Interviewer: The target is bacterial nitrogen regulatory protein P-II 2: MQLVTAIIQPFMVDRLTRALRKANVPGYTVIDVEGSVNVADEPVSAMPRVRVDVAVNDARADEVMEIMANTVRTHQKGDGIVYAIPISRFVHIETGKADMKALE

The starting nanobody, numbered sequentially along its chain, is: QVQLVESGGGLVQVGGSLRLSCVVSGSSFDLGLIGWYRQAPGKRREMVADIYWDGDAIYAGSVKGRFTISRDNAKKTSYLQMNNVKPEDTGVYYCRLDMLNAYWGQGTQVTVSS

Designer: All structures and all rises or falls in binding here are computed predictions, unconfirmed by measurement.

Interviewer: Take Y52F. The binder's Y52, in CDR2, lies against target R15, T71 and R73 and hydrogen-bonds to the R73 backbone. What happens?

Designer: Computed binding goes down sharply, and the variant cannot be placed reliably on the target. Phenylalanine lacks only the hydroxyl, which suggests that the hydrogen bond is an important anchor. The starting design remains the running best.

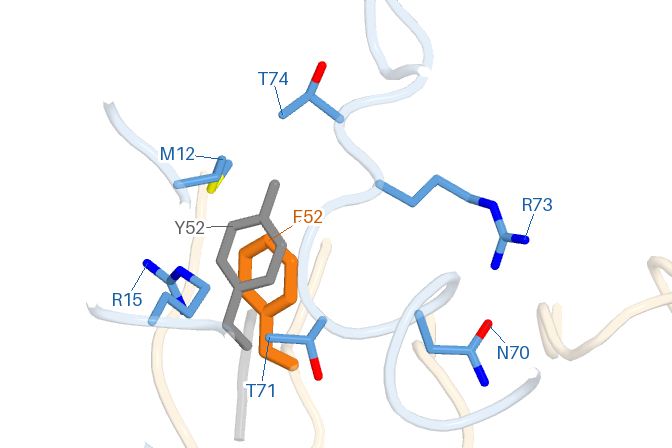
Y52F is shown near target R15, T71 and R73, with the old side chain gray, the new one orange and target residues blue. Only one of the repeated predictions is pictured each time, with dashes for its possible hydrogen bonds; some don't hold up in repeat predictions, and the text doesn't count them.

Interviewer: What about M99K, in CDR3, where the methionine rests against target E66?

Designer: This variant is superior by the score and becomes the running best. Lysine still lies along E66 and adds a salt bridge, so the likely benefit is a similarly long side chain with a complementary charge.

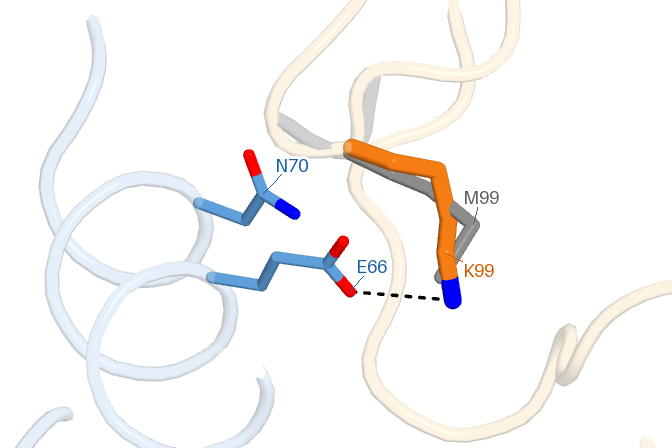
M99K is shown beside target E66 and N70.

Interviewer: And Y52L/L100Y? The binder's Y52 bonds to the target's R73 backbone, while its L100 contacts target D62 and E66.

Designer: It is far inferior by the score, with no dependable pose, so neither edit stays. Leucine cannot make tyrosine's hydrogen bond, which may be explanation enough. The effect of L100Y cannot be separated out.

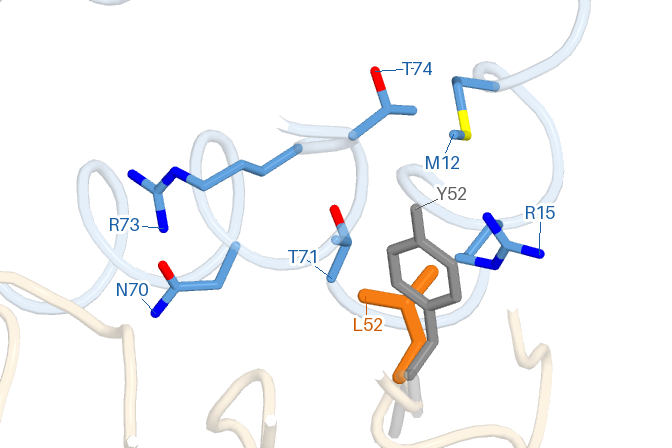
Y52L is overlaid on the earlier design's pose, near target R15, T71 and R73.

Interviewer: How does I58K/D98G/L100W fare? Binder I58 grazes target T74, and L100 meets target D62 and E66. Binder D98 forms a salt bridge with target R73 and hydrogen-bonds to H75 and, through its own backbone, N70.

Designer: Computed binding falls a long way, and the edits are dropped. No trustworthy pose emerges. Glycine removes the acid that pairs with R73 and may loosen CDR3, though the other edits could contribute.

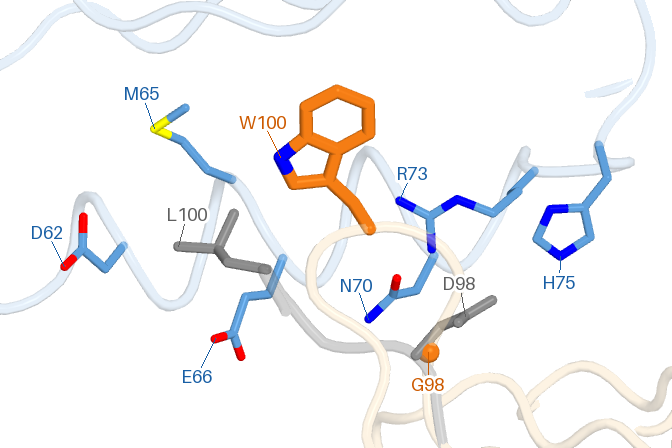
L100W and D98G are overlaid on the earlier design's pose, near target E66, R73 and H75.

Interviewer: In CDR1 there is D30E/L31F. D30 has no lasting contact with the target, and L31 touches target I67.

Designer: Computed binding goes up, and both edits join K99 in the running best. F31 spreads across target A19, K22, A23 and I67, while E30 just brushes K22. Elsewhere, binder W53 gains a hydrogen bond to the target's R15 backbone, binder R96 meets target H75, and binder L33 leaves target N70. The larger ring probably covers a mostly nonpolar helical patch better, but neither edit is tested alone.

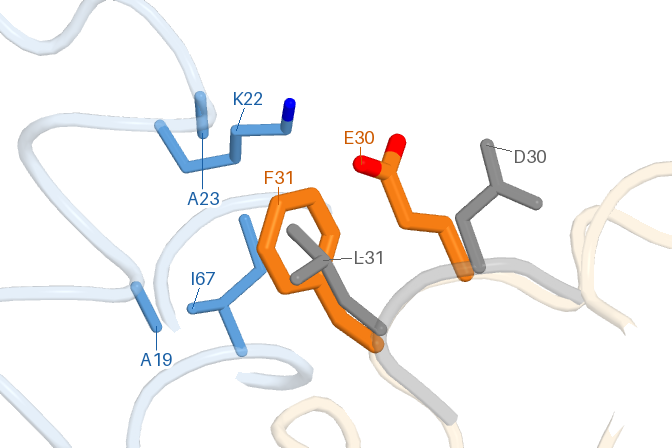
L31F and D30E are shown with target A19, K22, A23 and I67.

Interviewer: What of D50E/R96K/D98S? All three binder residues reach target H75, D50 only faintly, and D98 also pairs with target R73.

Designer: The variant is inferior by the score and is set aside. E50 hydrogen-bonds to H75, but K96 loses steady contact and S98 keeps only its backbone bond to target N70. The new bond apparently cannot make up for the losses, including the R73 salt bridge.

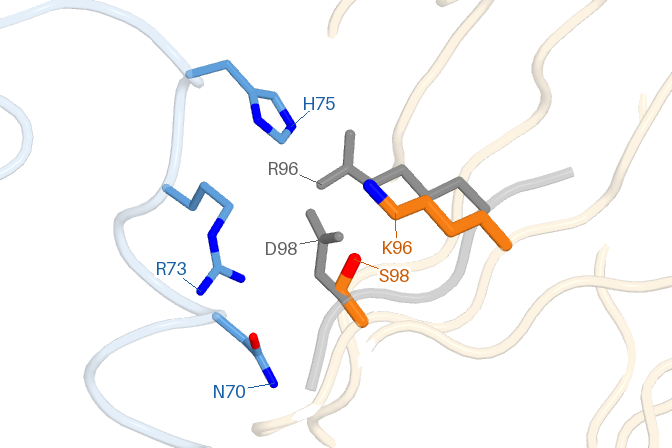
D98S and R96K are shown with target N70, R73 and H75.

Interviewer: Consider W53F/G55N/N101P. Binder W53 lies against target R15, R18, A19, K22 and T71 and bonds to the R15 backbone. G55 and N101 make no stable target contact.

Designer: Computed binding goes down, so the running best stands. F53 touches the same residues but lacks tryptophan's hydrogen-bond donor, and binder R96 loses target H75. N55 and P101 stay off the target. The lost bond could matter, or proline might distort CDR3.

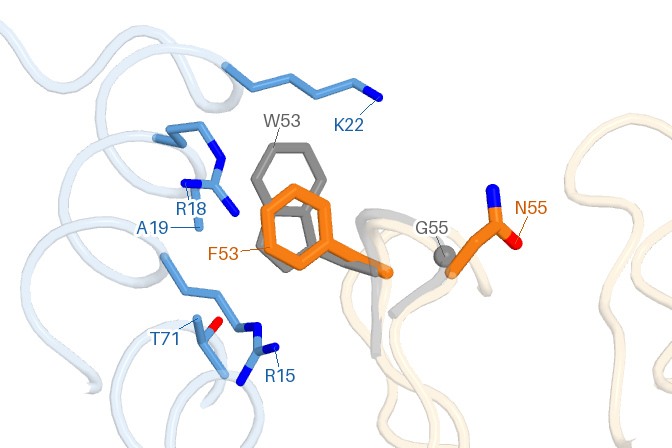
W53F and G55N are shown with target R15, R18, A19, K22 and T71.

Interviewer: And G55N alone, at that noncontacting CDR2 position?

Designer: The score is about level, and the edit is not kept. Asparagine finds no target partner either, which points to W53F or N101P as the source of the previous drop.

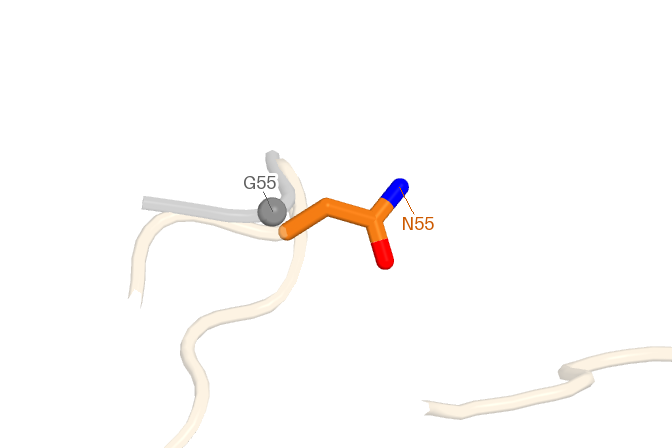
G55N is shown with no target residue close enough to draw.

Interviewer: Next is G32F/D56R/R96D. Binder G32 skims target N70, D56 forms a salt bridge with target R15, and R96 leans on target H75.

Designer: By the score it is far inferior, and it is discarded. Its placement is too uncertain to read contacts. D56R would set a positive charge against R15, a plausible penalty, but the other charge reversal or the new ring could also hurt.

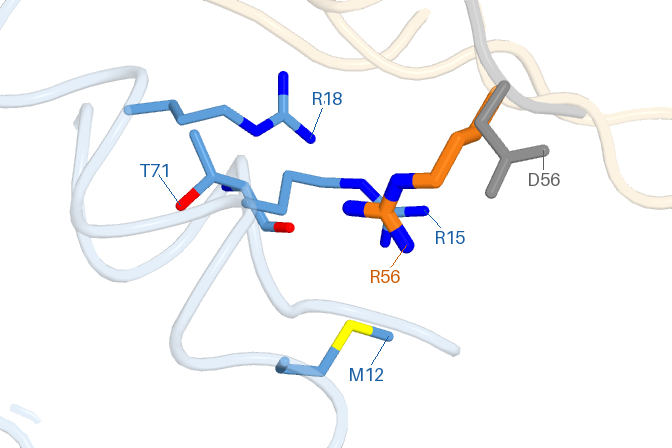
D56R is overlaid on the earlier design's pose, near target M12, R15 and R18.

Interviewer: What does Y52L/K99E do? It replaces the tyrosine bonded to target R73 and the lysine paired with target E66.

Designer: Computed binding drops steeply, leaving no reliable pose, and neither edit carries forward. Both are suspect: leucine removes the ring and hydroxyl, and glutamate would face another acid in E66.

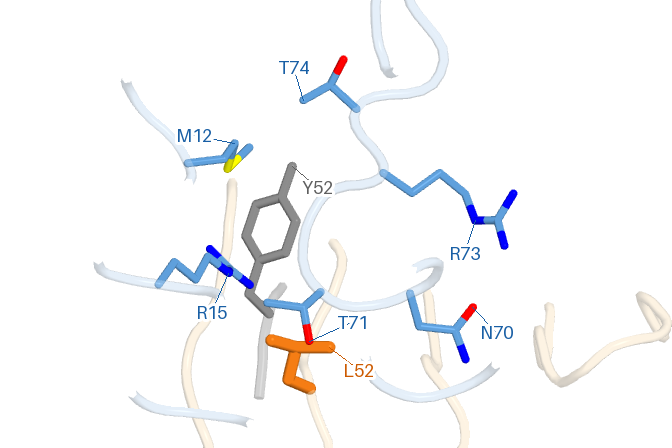
Y52L is shown near target R15, T71 and R73.

Interviewer: And Y52K/W53F? Both binder rings touch target R15 and T71, with Y52 bonding to the backbone of R73 and W53 to that of R15.

Designer: This one is far inferior by the score and is not adopted. It has no convincing placement. Lysine near target R15 and R73 may be repelled, though the share due to W53F is unknown.

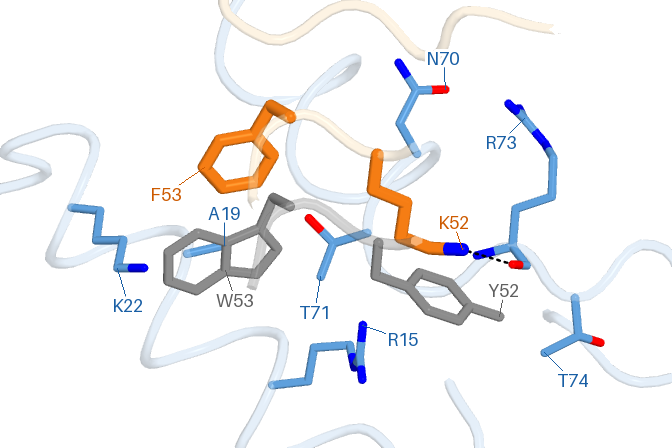
Y52K and W53F are shown with target R15, A19, T71 and R73.

Interviewer: How about G32L/I34T/W53F? Binder G32 only grazes target N70, I34 has no steady contact, and W53 sits against the target helix bearing R15.

Designer: Computed binding goes up, making this the running best with all three edits. L32 rests on N70. Binder L33 regains contact with that residue, and both it and binder K99 gain backbone hydrogen bonds to it. T34 stays off the target. F53 gives up target K22 and the R15 bond, and binder D54 no longer lies against R15. A closer fit around N70 plausibly outweighs those losses, but no single edit can take the credit.

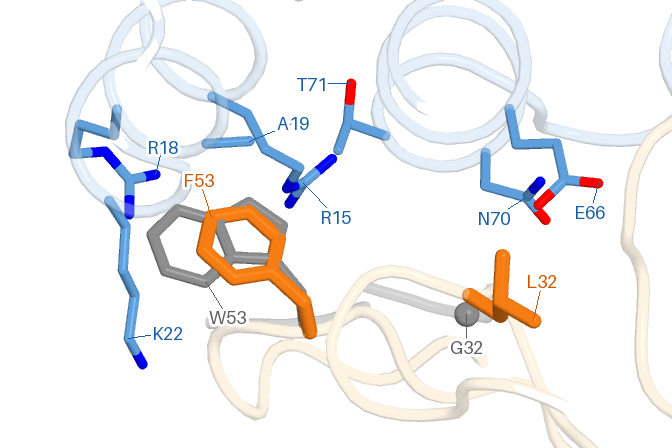
W53F and G32L are shown with target R15, A19, N70 and T71.

Interviewer: Then L32A/T34I/I58K? Of these binder residues, only L32 has a steady contact, with target N70.

Designer: It is inferior by the score, so the running best holds. A32 hardly reaches N70, binder L33 loses its contact and bond there, and binder D98 loses its salt bridge to target R73. Leucine's bulk may support the neighboring contacts, although reverting position 34 could matter too.

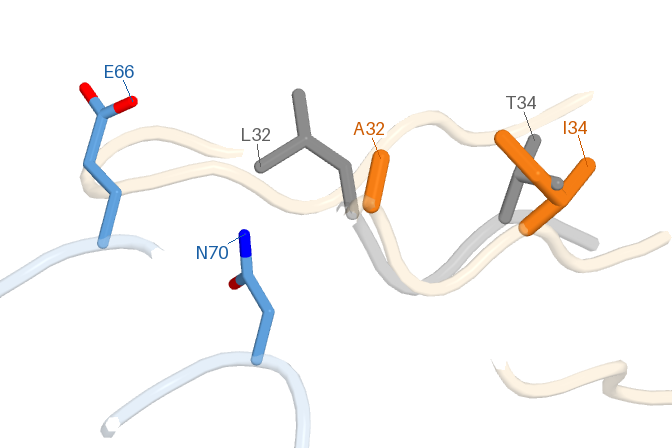
L32A and T34I are shown with target E66 and N70.

Interviewer: What about N101R, at a CDR3 position with no persistent target contact?

Designer: Computed binding is essentially unchanged, and N101 stays. Arginine makes no steady contact either, so its charge presumably has little to act on.

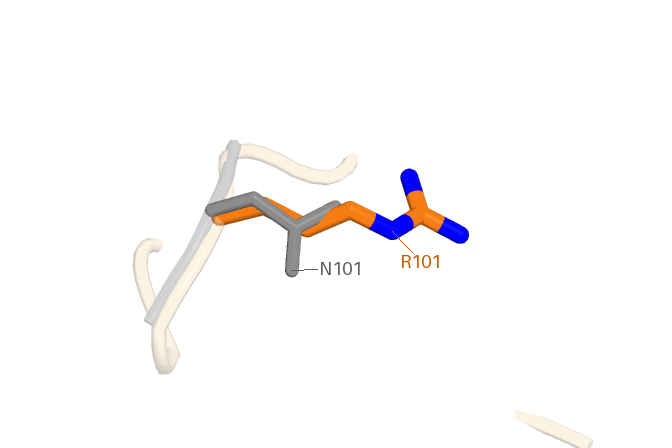
N101R is shown with no target residue near enough to draw.

Interviewer: And I58K by itself? In the running best, I58 has no regular contact with the target.

Designer: The score barely moves, and the edit is left out. Lysine merely brushes target T74. That suggests the decline with L32A/T34I/I58K comes from position 32, position 34 or both.

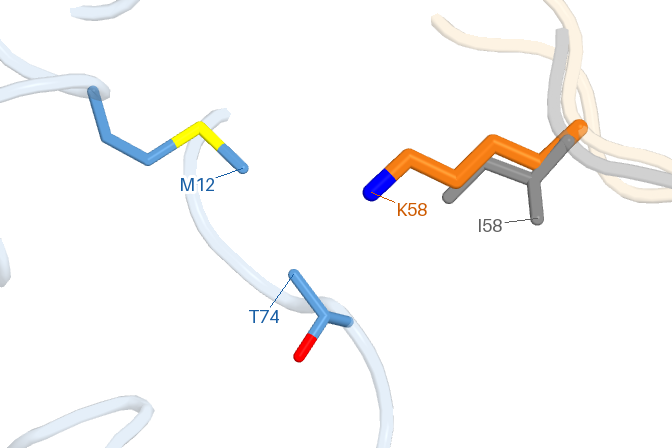
I58K is shown near target M12 and T74.

Interviewer: Take L32S/R96L. Binder L32 sits on target N70, and binder R96 on target H75.

Designer: Computed binding goes down heavily, and both edits are rejected. S32 and L96 scarcely reach those partners. Binder L33 and K99 lose their backbone bonds to N70, although binder D56 settles against target R15. Smaller residues at 32 again coincide with a looser fit at N70, but R96L may share the blame.

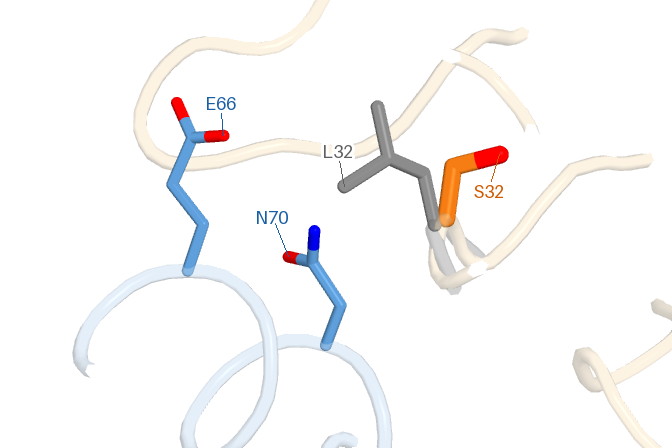
L32S is shown beside target E66 and N70.

Interviewer: What happens with I58K/N101R together, where neither original residue holds a target contact?

Designer: The variant roughly ties with the running best by the score and does not replace it. K58 skims target T74 and R101 finds no partner, so extra positive charge at these peripheral sites seems to matter little.

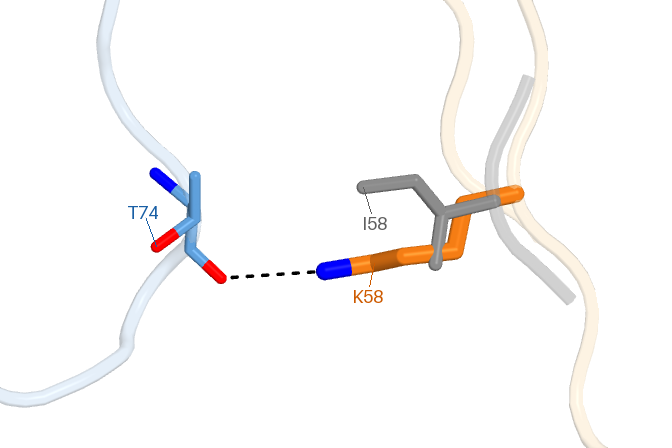
I58K is shown near target T74.

Interviewer: And D98E? The binder's aspartate pairs with target R73 and hydrogen-bonds to N70 and H75.

Designer: Glutamate is inferior by the score, so D98 stays. E98 makes the same contacts, which therefore don't explain the drop. Binder R96 does lose target H75, hinting that the longer side chain disturbs its neighbors.

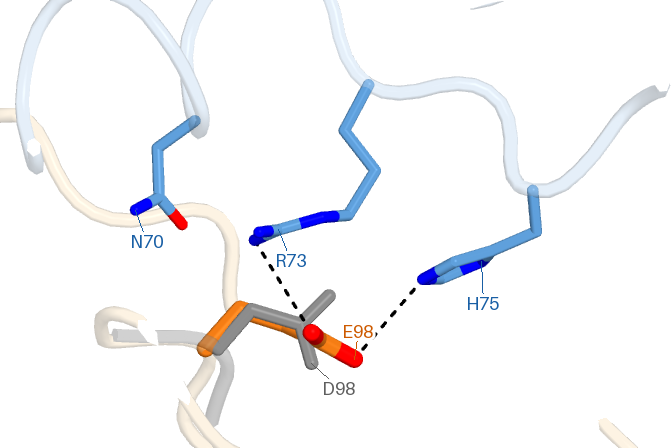
D98E is shown with target N70, R73 and H75.

Interviewer: What about Y52K/I58K? Binder Y52 touches target R15 and T71 and bonds to the R73 backbone, while I58 has no steady partner.

Designer: Computed binding goes far down, and the running best is unchanged. Yet K52 still touches R15 and T71, and bonds to the target backbone at N70, T71 and R73. Since I58K alone is neutral, Y52K is the likely cause. Those bonds may not repay swapping a rigid ring for a flexible, positive side chain between arginines.

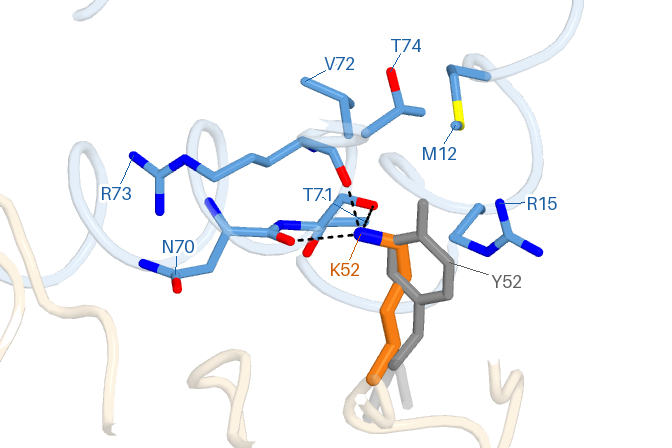
Y52K is shown with target R15, N70, T71 and R73.

Interviewer: Which design is best overall?

Designer: The one carrying D30E/L31F/G32L/I34T/W53F/M99K. It is far superior to the start by the score, and its interface is predicted with moderate confidence.

Its sequence is: QVQLVESGGGLVQVGGSLRLSCVVSGSSFEFLLTGWYRQAPGKRREMVADIYFDGDAIYAGSVKGRFTISRDNAKKTSYLQMNNVKPEDTGVYYCRLDKLNAYWGQGTQVTVSS

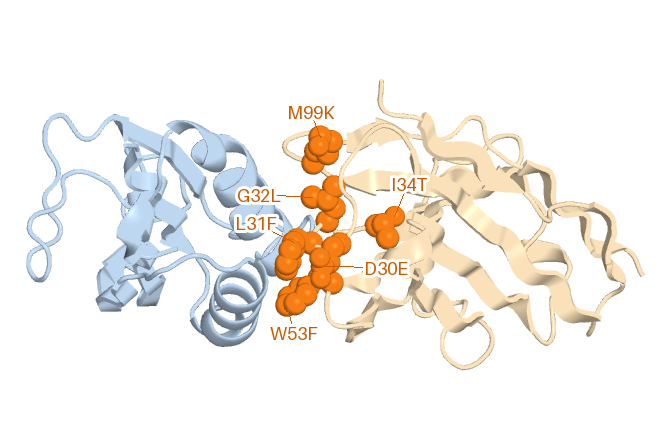
The whole final complex shows the target in pale blue and the binder in pale orange, with side chains that differ from the start as orange spheres.

Interviewer: So what does this target want from a binder?

Designer: In CDR1, the predictions favor nonpolar bulk: F31 over target A19, K22, A23 and I67, and L32 beside L33 on target N70. Binder E30 ends up in a salt bridge with K22. These edits arrive in groups, so their individual worth is inferred.

In CDR2, they favor tyrosine at 52, with its hydroxyl available to the target's R73 backbone, an aromatic ring at 53, and the acids D54 and D56 facing the target's R15 and R18 patch. In CDR3, they favor R96 against target H75, a short acid at 98 for target R73 and H75, and lysine at 99 for target E66, with L100 resting on target M65 and E66.

Above all, they argue against replacing Y52, since computed binding falls steeply in every variant that does. They also discourage altering D98, shrinking L32 and reversing charges that pair with the target. The edits tried at 55, 58 and 101 bring no predicted gain.